# Nanobody substitutions against a bacterial guanylate cyclase domain-containing protein

The target is a bacterial guanylate cyclase domain-containing protein.

Target sequence: MPLFPESNESDELESKQLLERFSNIDFANESTELKSESKQLLERIKRTNNIDSVKQPRTLYSYMSESPPEGEVREASILFVNLYGVDRLTQHMKTATRVELLNHFFEVMVTAIFENRGTLDKYIGSAIMAVFNSPLPLEDHALMAIKTALAMRDRLPDVNSHWFPDEQQPLTIGIGINTDQVFCGDVGSSKRMEFTAVGHGVNVANHLSQQSPHYGCDILIGQKTYQSCAESIQVRERDSTQLKPEGTRFNVYELIGLLDAT

Starting nanobody, numbered sequentially along the chain: QVQLVESGGGLVQPGGSLRLSCVASGFTVSTGPINWFRQAPGKEREFVAGVSGYSGLTYYADSVKGRFTVSRDDAKNTVYLQMNSLKPEDTGVYYCKRPPYSRYPDLWGQGTQVTVSS

Predicted structure:
């Protein structure tokens, strides 16, 4: 009888491939409950990772959600913010000082997320992922994501003026927002679970955040995000972008600001 | 039109005090940081002190810490620089600046002269 759970390279590779497949699913046509194919894939991932949902404690966010323990498909607005210029501007800084700078940046960005009822999903290096309408419901989640991005853009100068008051080419950010049906639930291994959003719609938000510098702007939003807020926001339509080599192009919008409330 | 206008400079003896004002027009001063810079004759412009837009935090160059204080009056759309315990090396033209961000370029005031001499 083995004293410890078994794992091997074959199981780890299969798990990574299955998670990649799941994270690429377009949930746009799925209801709150997963379609049979998506459900089967999720169950296979759980078996490959030795996850027994009866024995695994729910994460705090999963517990706080009012969704099933296995997660659900839900419309959400996903925001990514990337920070640019850190390496160039900090190459002469001590490591401790560079950490202080990054923590200041994170504090400013995360405060904007929480002020607008968003959820801080995770840090990805110097990037941040936020989710609106999960784990807790948020009726105007697309507009709240918009307001968050505008606050992030408008507050970045506080970071730059504190750390680089003489700099002509300071830190910049790229923000992407997309609104779509996404899977929200605990994802991971028996050793590390995290509540998060996954699916094609999440990948679109990430892509938009990476593309904003190429458009010469700070904030790009997807079509559904724009359509949900069209009466409240000013945008500039930009060229379509392609997410996959063989995929269809879709419209992206540069976010300029809010329209007057009156 | 969008602009910053400094005032309050003058001649003062070492150990004296002055209060500079930076009045913003065409935008709300609290929407972003405002920094003070100074330039002595024959020297490059250097950072002095500033205040962040959202959080209102103040920050200072080492050479002025403990002697200078930045404040902001949102009702008057004005940032102040209170300069105490002035030294001859504080002499120069003082500028306020709204740093660049997003698609907005930097914005400089025209400057106000401060002279510290006996």
């Amino acid at each position: 009888m083995p004293l410890f759970p078994e794992s091997n390279e074959s199981d780890e590779l299969e798990s990574k491939q299955l998670l990649e497949r799941f994270s690429n699913i377009d949930f746009a046509n799925e209801s709150t409950e997963l379609k049979s194919e998506s459900k089967q894939l999720l169950e296979r991932i759980k078996r490959t990772n030795n996850i027994d949902s009866v024995k695994q404690p729910r994460t705090l966010y999963s517990y706080m959600s009012e969704s099933p323990p296995e997660g659900e498909v839900r419309e959400a607005s996903i925001l990514f913010v990337n920070l640019y210029g850190v390496d160039r501007l900090t190459q002469h800084m001590k490591t401790a000082t560079r950490v202080e700078l990054l923590n200041h940046f994170f504090e400013v960005m995360v405060t904007a997320i929480f002020e607008n009822r968003g959820t801080l999903d995770k840090y990805i290096g110097s990037a941040i992922m936020a989710v609106f309408n999960s784990p807790l419901p948020l009726e105007d989640h697309a507009l709240m994501a918009i307001k968050t991005a505008l606050a992030m853009r408008d507050r970045l100068p506080d970071v730059n003026s504190h750390w680089f008051p003489d700099e002509q080419q300071p830190l910049t950010i790229g923000i992407g927002i997309n609104t779509d049906q996404v899977f929200c639930g605990d994802v991971g291994s028996s050793k590390r679970m995290e509540f998060t959003a996954v699916g094609h719609g999440v990948n679109v938000a990430n892509h938009l955040s990476q593309q904003s510098p190429h458009y010469g702007c700070d904030i790009l939003i997807g079509q559904k995000t724009y359509q949900s807020c069209a009466e409240s926001i000013q945008v500039r339509e930009r060229d379509s972008t392609q997410l996959k080599p063989e995929g269809t192009r879709f419209n992206v919008y540069e976010l300029i600001g809010l329209l007057d409330a009156t | 039109q969008v602009q910053l206008v400094e005032s309050g400079g003058g001649l003062v003896q070492p150990g004296g005090s002055l209060r500079l004002s930076c009045v913003a027009s065409g935008f709300t001063v609290s929407t972003g940081p405002i920094n003070w810079f100074r330039q002595a004759p024959g020297k490059e412009r250097e950072f002095v002190a500033g205040v962040s837009g959202y959080s209102g935090l103040t920050y200072y160059a080492d050479s002025v810490k403990g002697r200078f204080t930045v404040s902001r009056d949102d009702a008057k759309n004005t940032v102040y620089l209170q300069m105490n315990s002035l030294k001859p090396e504080d002499t120069g033209v003082y500028y306020c600046k709204r740093p660049p961000y997003s698609r907005y370029p930097d914005l400089w005031g025209q400057g106000t002269q401060v002279t510290v001499s006996s």

All structures and effects described here come from computed assessments of the interface, and none was measured in an experiment.

## Lys97Gln

The starting design serves as the first running best. Its Lys97, at the base of CDR3, makes only glancing contact with the target's Pro165. With glutamine here, the nanobody is far less likely to bind, by the model, and cannot be placed reliably on the target. So light a contact does not explain so large a loss, and the lysine may matter more for holding CDR3 in shape.

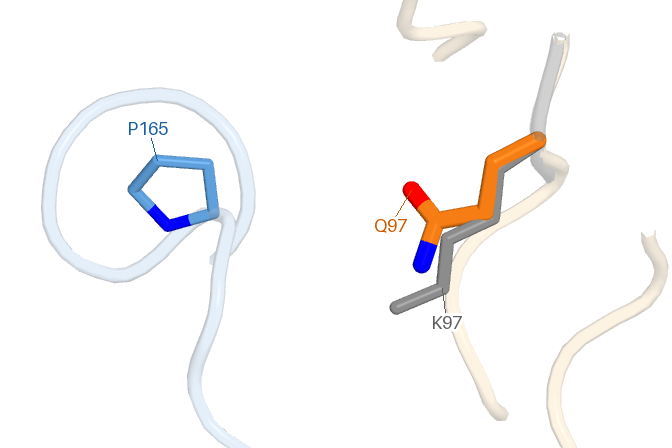
Lys97Gln laid onto the earlier design's pose near target Pro165, with the old side chain in gray, the new one in orange and target residues in blue. Here and below, any dashes link polar atoms that lie close in one sampled model; only those that persist from model to model count as bonds in the text.

## Asn35Ser

Asn35, in the nanobody's CDR1, lightly brushes the target's Ser161 and Pro165. Shortening it to serine is expected to hurt badly. The variant has no dependable binding position, perhaps because serine is too short to supply the polar contacts or local support that the asparagine amide can offer.

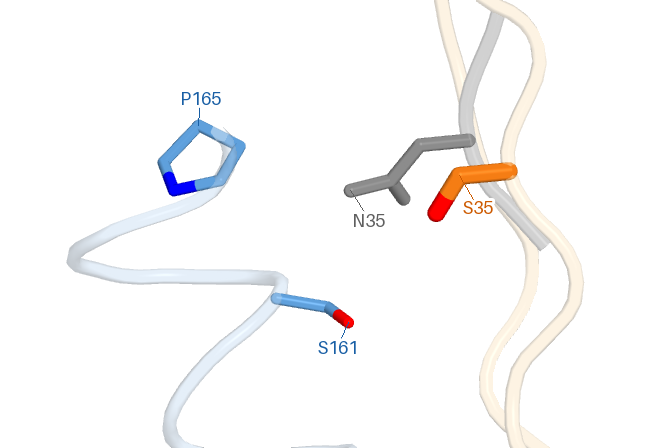
Asn35Ser with target Ser161 and Pro165.

## Ser52Tyr

In CDR2, the nanobody's Ser52 rests against Asp158, a helical residue of the target. When tyrosine takes its place, predicted binding is much weaker. The model finds no convincing arrangement for the complex. A plausible reason is that a spot fitted by a small serine has no room for an aromatic ring.

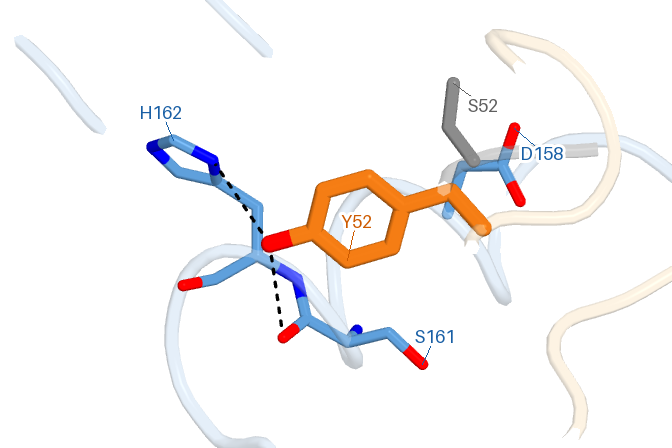
Ser52Tyr with target Asp158, Ser161 and His162.

## Pro33Tyr

Pro33 of CDR1 lies against the target's Pro157 and Ser161. The modelled interface deteriorates sharply with tyrosine at this position, and the nanobody's placement becomes uncertain. Proline is compact and restricts the backbone, so the substitution may both crowd the target helix and loosen the binder's loop.

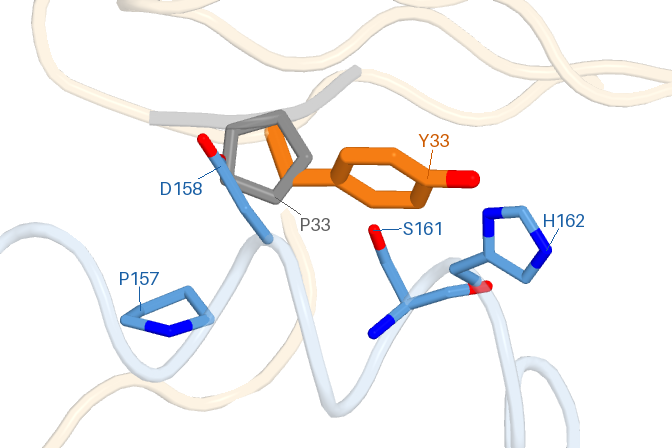
Pro33Tyr laid onto the earlier design's pose, with target Pro157, Asp158, Ser161 and His162.

## Tyr54Ala

The nanobody's Tyr54, in CDR2, hydrogen-bonds to the target's Glu115, leans on Arg155 and uses its backbone to hydrogen-bond to Asp158. Cutting it back to alanine makes binding far less likely, by the model. No trustworthy complex emerges. Alanine still has the backbone groups, so the loss probably reflects the missing ring and hydroxyl.

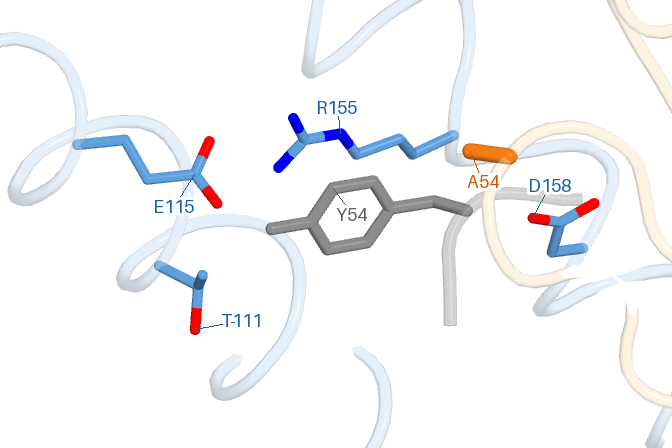
Tyr54Ala with target Thr111, Glu115, Arg155 and Asp158.

## Pro100Lys

Pro100, in the nanobody's CDR3, has no consistent contact with the target. With lysine in its place, the modelled interface improves, and this variant becomes the running best. The new side chain just reaches the target's Pro157 and Gln168. These contacts are too light to explain the gain convincingly, and removing proline's backbone constraint may also let the loop settle better.

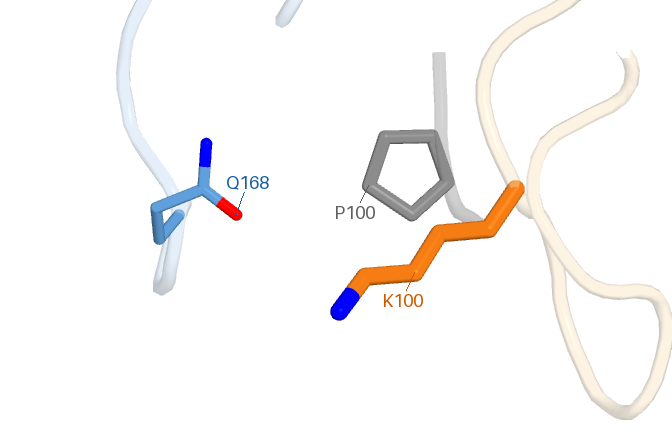
Pro100Lys with target Gln168.

## Pro33Leu

In the running best, which now carries Lys100, Pro33 of CDR1 sits against the target's Pro157, Asp158 and Ser161. Leucine here is expected to hurt severely. As with tyrosine, the model cannot settle on a binding position. Both an aromatic and an aliphatic replacement fare poorly, which suggests that the site depends on proline's compact shape or rigidity more than on hydrophobic bulk.

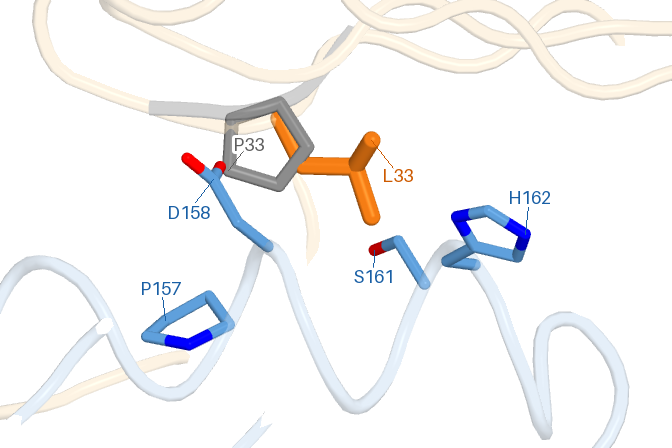
Pro33Leu laid onto the earlier design's pose, with target Pro157, Asp158, Ser161 and His162.

## Tyr54Arg

Tyr54 of the running best lies against the target's Thr111 and Arg155, with hydrogen bonds to Glu115 and, through its backbone, to Asp158. Predicted binding is weaker with arginine.

The arginine forms a salt bridge with Glu115, but it also presses against the like-charged Arg155, and the Thr111 contact and Asp158 bond disappear. Elsewhere, the binder's Asn35 gains a hydrogen bond to target Ser161, while its Tyr101 leaves target Pro157. Repulsion and a poorer fit probably outweigh the salt bridge.

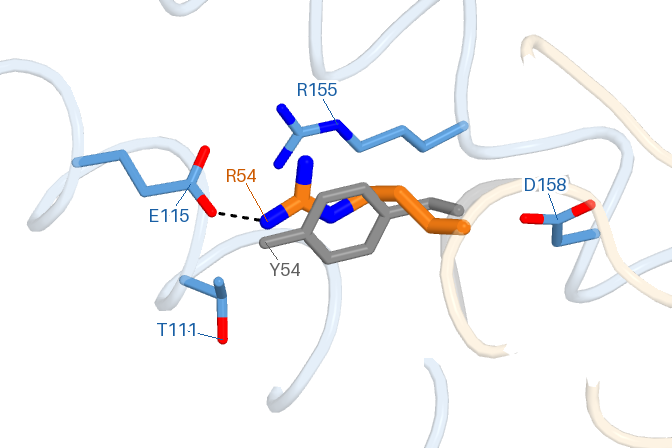
Tyr54Arg with target Thr111, Glu115, Arg155 and Asp158.

## Lys100His

Lys100 in CDR3 grazes the target's Pro157 and Gln168. Exchanging it for histidine leaves predicted binding essentially unchanged, and the running best keeps lysine. Histidine retains only the faint Pro157 contact, and the binder's Ser102 loses its contact with target Arg153. Since a mostly neutral ring does about as well, the earlier gain probably owes little to lysine's charge.

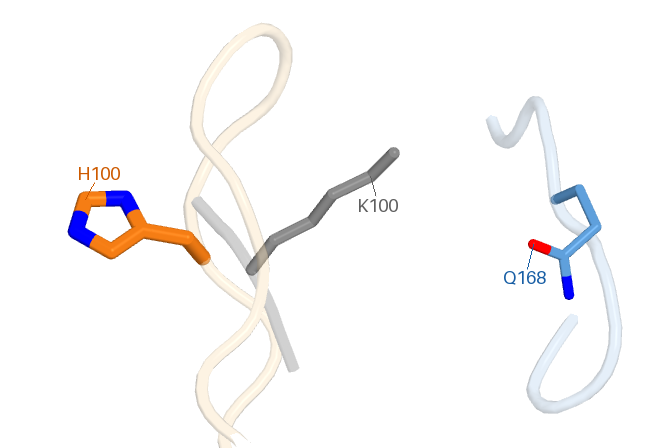
Lys100His with target Gln168.

## Leu57Ala

Leu57, in CDR2, makes marginal contact with the target's His104 and His162. With alanine, the nanobody is about as likely to bind as before, by the model, so the running best stands. Ala57 has no persistent target contact, while the binder's Asn35 picks up a hydrogen bond to target Ser161. The leucine appears to contribute little at this edge of the interface.

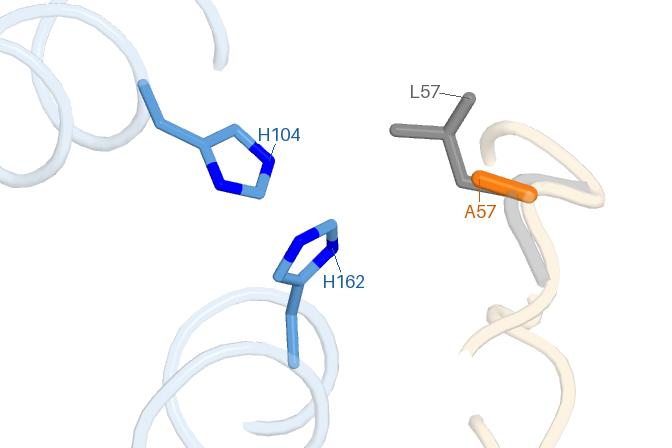
Leu57Ala with target His104 and His162.

## Tyr54Glu

This substitution puts a negative charge where the binder's Tyr54 meets the target's Thr111, Glu115, Arg155 and Asp158. The modelled interface deteriorates greatly.

Glutamate makes a salt bridge with Arg155 but sits close to the like-charged Glu115, mirroring arginine's problem, and it loses the Thr111 and Asp158 contacts. The Asn35 bond to target Ser161 appears again, but the binder's Tyr59 and Tyr101 come away from target His162 and Pro157, respectively. With opposite charges so near each other on the target, a charged side chain seems unable to pair with one while avoiding the other.

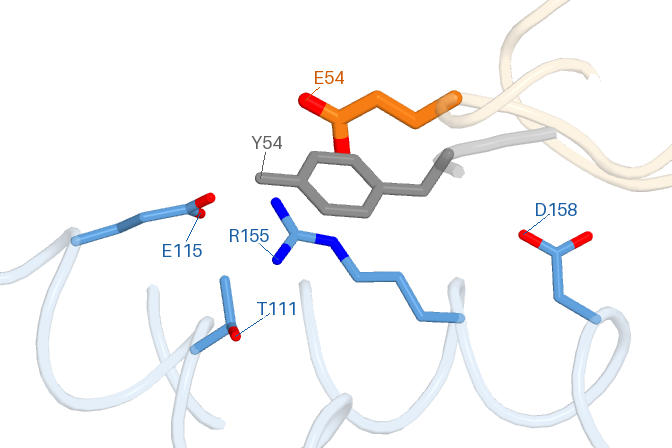
Tyr54Glu with target Thr111, Glu115, Arg155 and Asp158.

## Tyr54Thr

Threonine offers a hydroxyl on a short, neutral side chain in place of Tyr54, which spans the target's Thr111, Glu115, Arg155 and Asp158. The substitution is expected to hurt. Thr54 only skims Arg155 and Asp158 and makes no bond to Glu115, although the binder's Asn35 again bonds to target Ser161. Neutrality alone is apparently not enough, and tyrosine's reach and broad ring probably matter too.

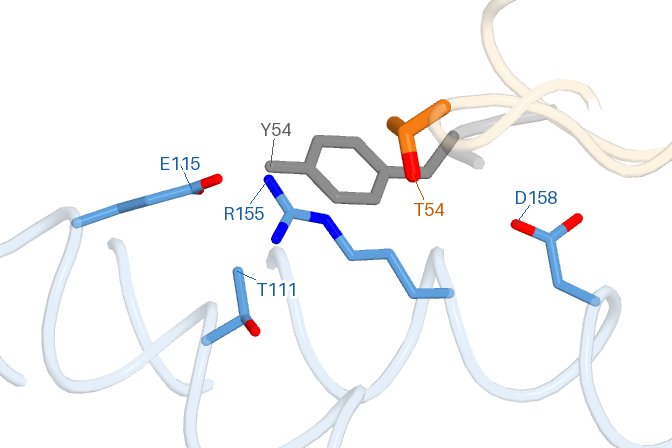
Tyr54Thr with target Thr111, Glu115, Arg155 and Asp158.

## Ser102His

The nanobody's Ser102, in CDR3, hydrogen-bonds to the target's Asp218 in the starting design and rests against Arg153 in the running best. With histidine here, predicted binding is stronger, and the substitution joins Lys100 in the running best.

His102 keeps the contact with Arg153 and adds a hydrogen bond to it. The binder's Asn35 and Tyr59 also gain hydrogen bonds to target Ser161, while its Tyr101 loses contact with target Asp154. A neutral imidazole can both lie against an arginine and accept a hydrogen bond from it, which may account for the gain.

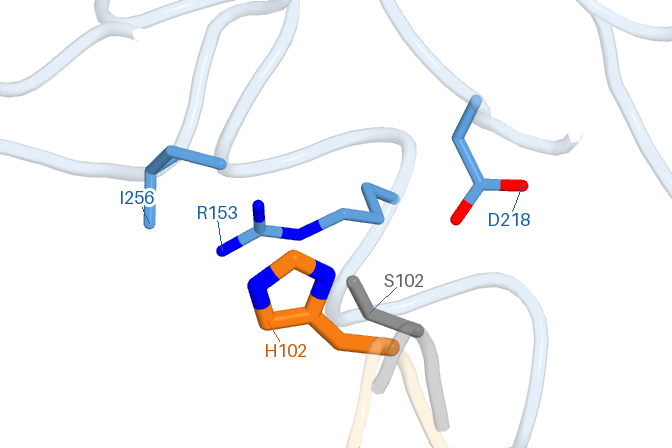
Ser102His with target Arg153, Asp218 and Ile256.

## Pro99Val

Pro99, in CDR3, only brushes the target's Ser161. The valine variant is far less likely to bind, by the model. Val99 touches Ser161 just as lightly, but the binder's nearby Tyr101 trades its contact with target Pro157 for contact and a hydrogen bond with Asp154. This suggests that Pro99 works indirectly, by positioning the loop, and that the new bond does not make up for the shift.

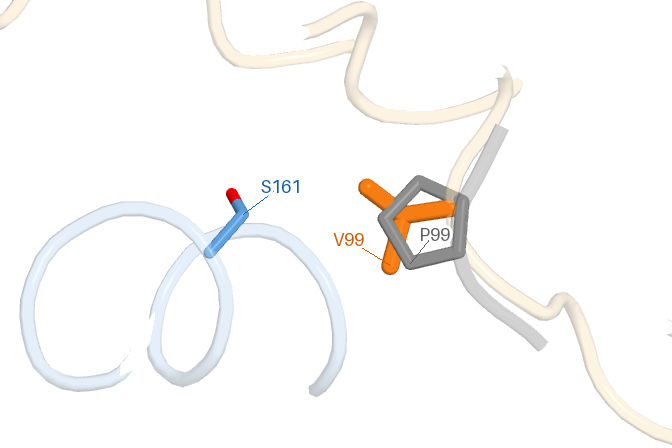
Pro99Val with target Ser161.

## Pro99Gly

Here the same Pro99, with its faint contact to target Ser161, gives way to glycine, the most flexible residue. The modelled interface deteriorates, though less than with valine. Gly99 makes no lasting target contact, the binder's Asn35 and Tyr59 lose their hydrogen bonds to Ser161, and Tyr101 again leaves target Pro157. Both replacements disturb that Pro157 contact, supporting the idea that proline holds CDR3 in a useful shape.

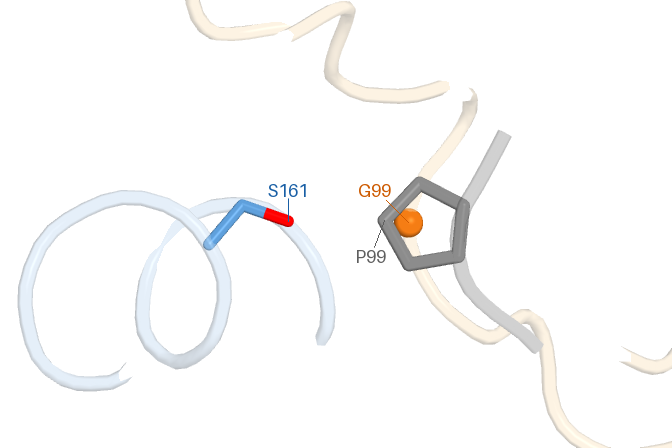
Pro99Gly with target Ser161.

## Tyr54Lys

Lysine brings a flexible, positively charged side chain to the place where the binder's Tyr54 engages target Thr111, Glu115, Arg155 and Asp158. Predicted binding is weaker. Lys54 preserves the backbone bond to Asp158 and forms a salt bridge with Glu115, but it loses Thr111 and lies against the positive Arg155. Taken together, the replacements suggest that this site prefers a large, uncharged side chain able to hydrogen-bond.

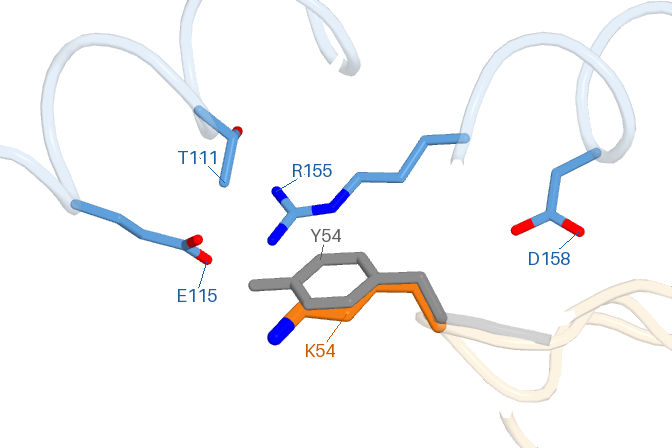
Tyr54Lys with target Thr111, Glu115, Arg155 and Asp158.

## Tyr101Met

Tyr101, in the nanobody's CDR3, lies against the target's Pro157 in the running best. Substituting methionine is expected to help, and the variant becomes the running best.

Met101 keeps the Pro157 contact, while the binder's Asn35 loses a hydrogen bond to target Ser161, although the final model does show one to that residue's backbone. These contacts do not explain the improvement. A flexible, nonpolar side chain may simply fit the proline ring more comfortably.

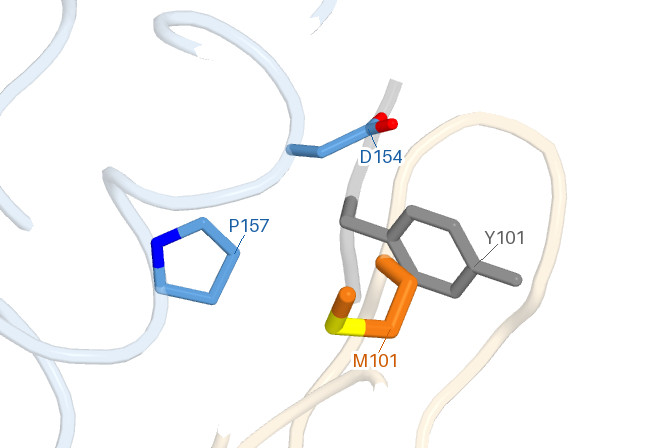
Tyr101Met with target Asp154 and Pro157.

## Pro100Lys + Ser102His + Tyr101Met

The best design overall carries these three adjacent CDR3 substitutions. Its predicted binding is much stronger than that of the starting nanobody, and its interface is modelled with confidence.

Final sequence: QVQLVESGGGLVQPGGSLRLSCVASGFTVSTGPINWFRQAPGKEREFVAGVSGYSGLTYYADSVKGRFTVSRDDAKNTVYLQMNSLKPEDTGVYYCKRPKMHRYPDLWGQGTQVTVSS

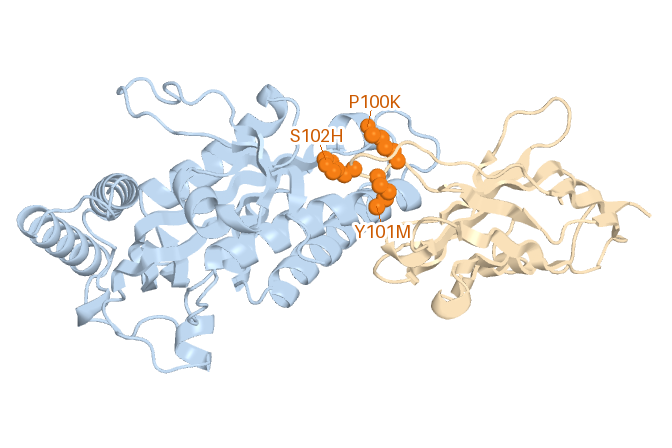
The whole final complex, with the target in pale blue, the binder in pale orange and the side chains that differ from the start as orange spheres.

## What this target wants from a binder

The predictions favor a close fit along the target's helical residues from Arg153 to His162. On the binder, that means compact Pro33 against target Pro157, Asp158 and Ser161, small Ser52 against Asp158, and a Gly53 backbone hydrogen bond to Asp158. The binder's Asn35 and Tyr59 supply hydrogen bonds to Ser161, and framework residues Phe37 and Phe47 cover the target's Pro165, although Gly53, Tyr59 and these phenylalanines are never varied.

At binder position 54, the predictions favor tyrosine over every replacement tried. Its neutral ring lies against target Thr111 and Arg155, and its hydroxyl can bond to Glu115. In CDR3, they favor lysine or histidine at 100, nonpolar methionine at 101 against target Pro157, and histidine at 102 as a hydrogen-bonding partner for Arg153. Binder position 57 tolerates trimming to alanine.

The predictions argue against extra bulk at binder positions 33 and 52, and against short or charged side chains at 54, even when a salt bridge forms. They also favor keeping the binder's Asn35, Lys97 and Pro99, where the replacements tried are costly in the model even though the original residues only lightly touch the target when substituted.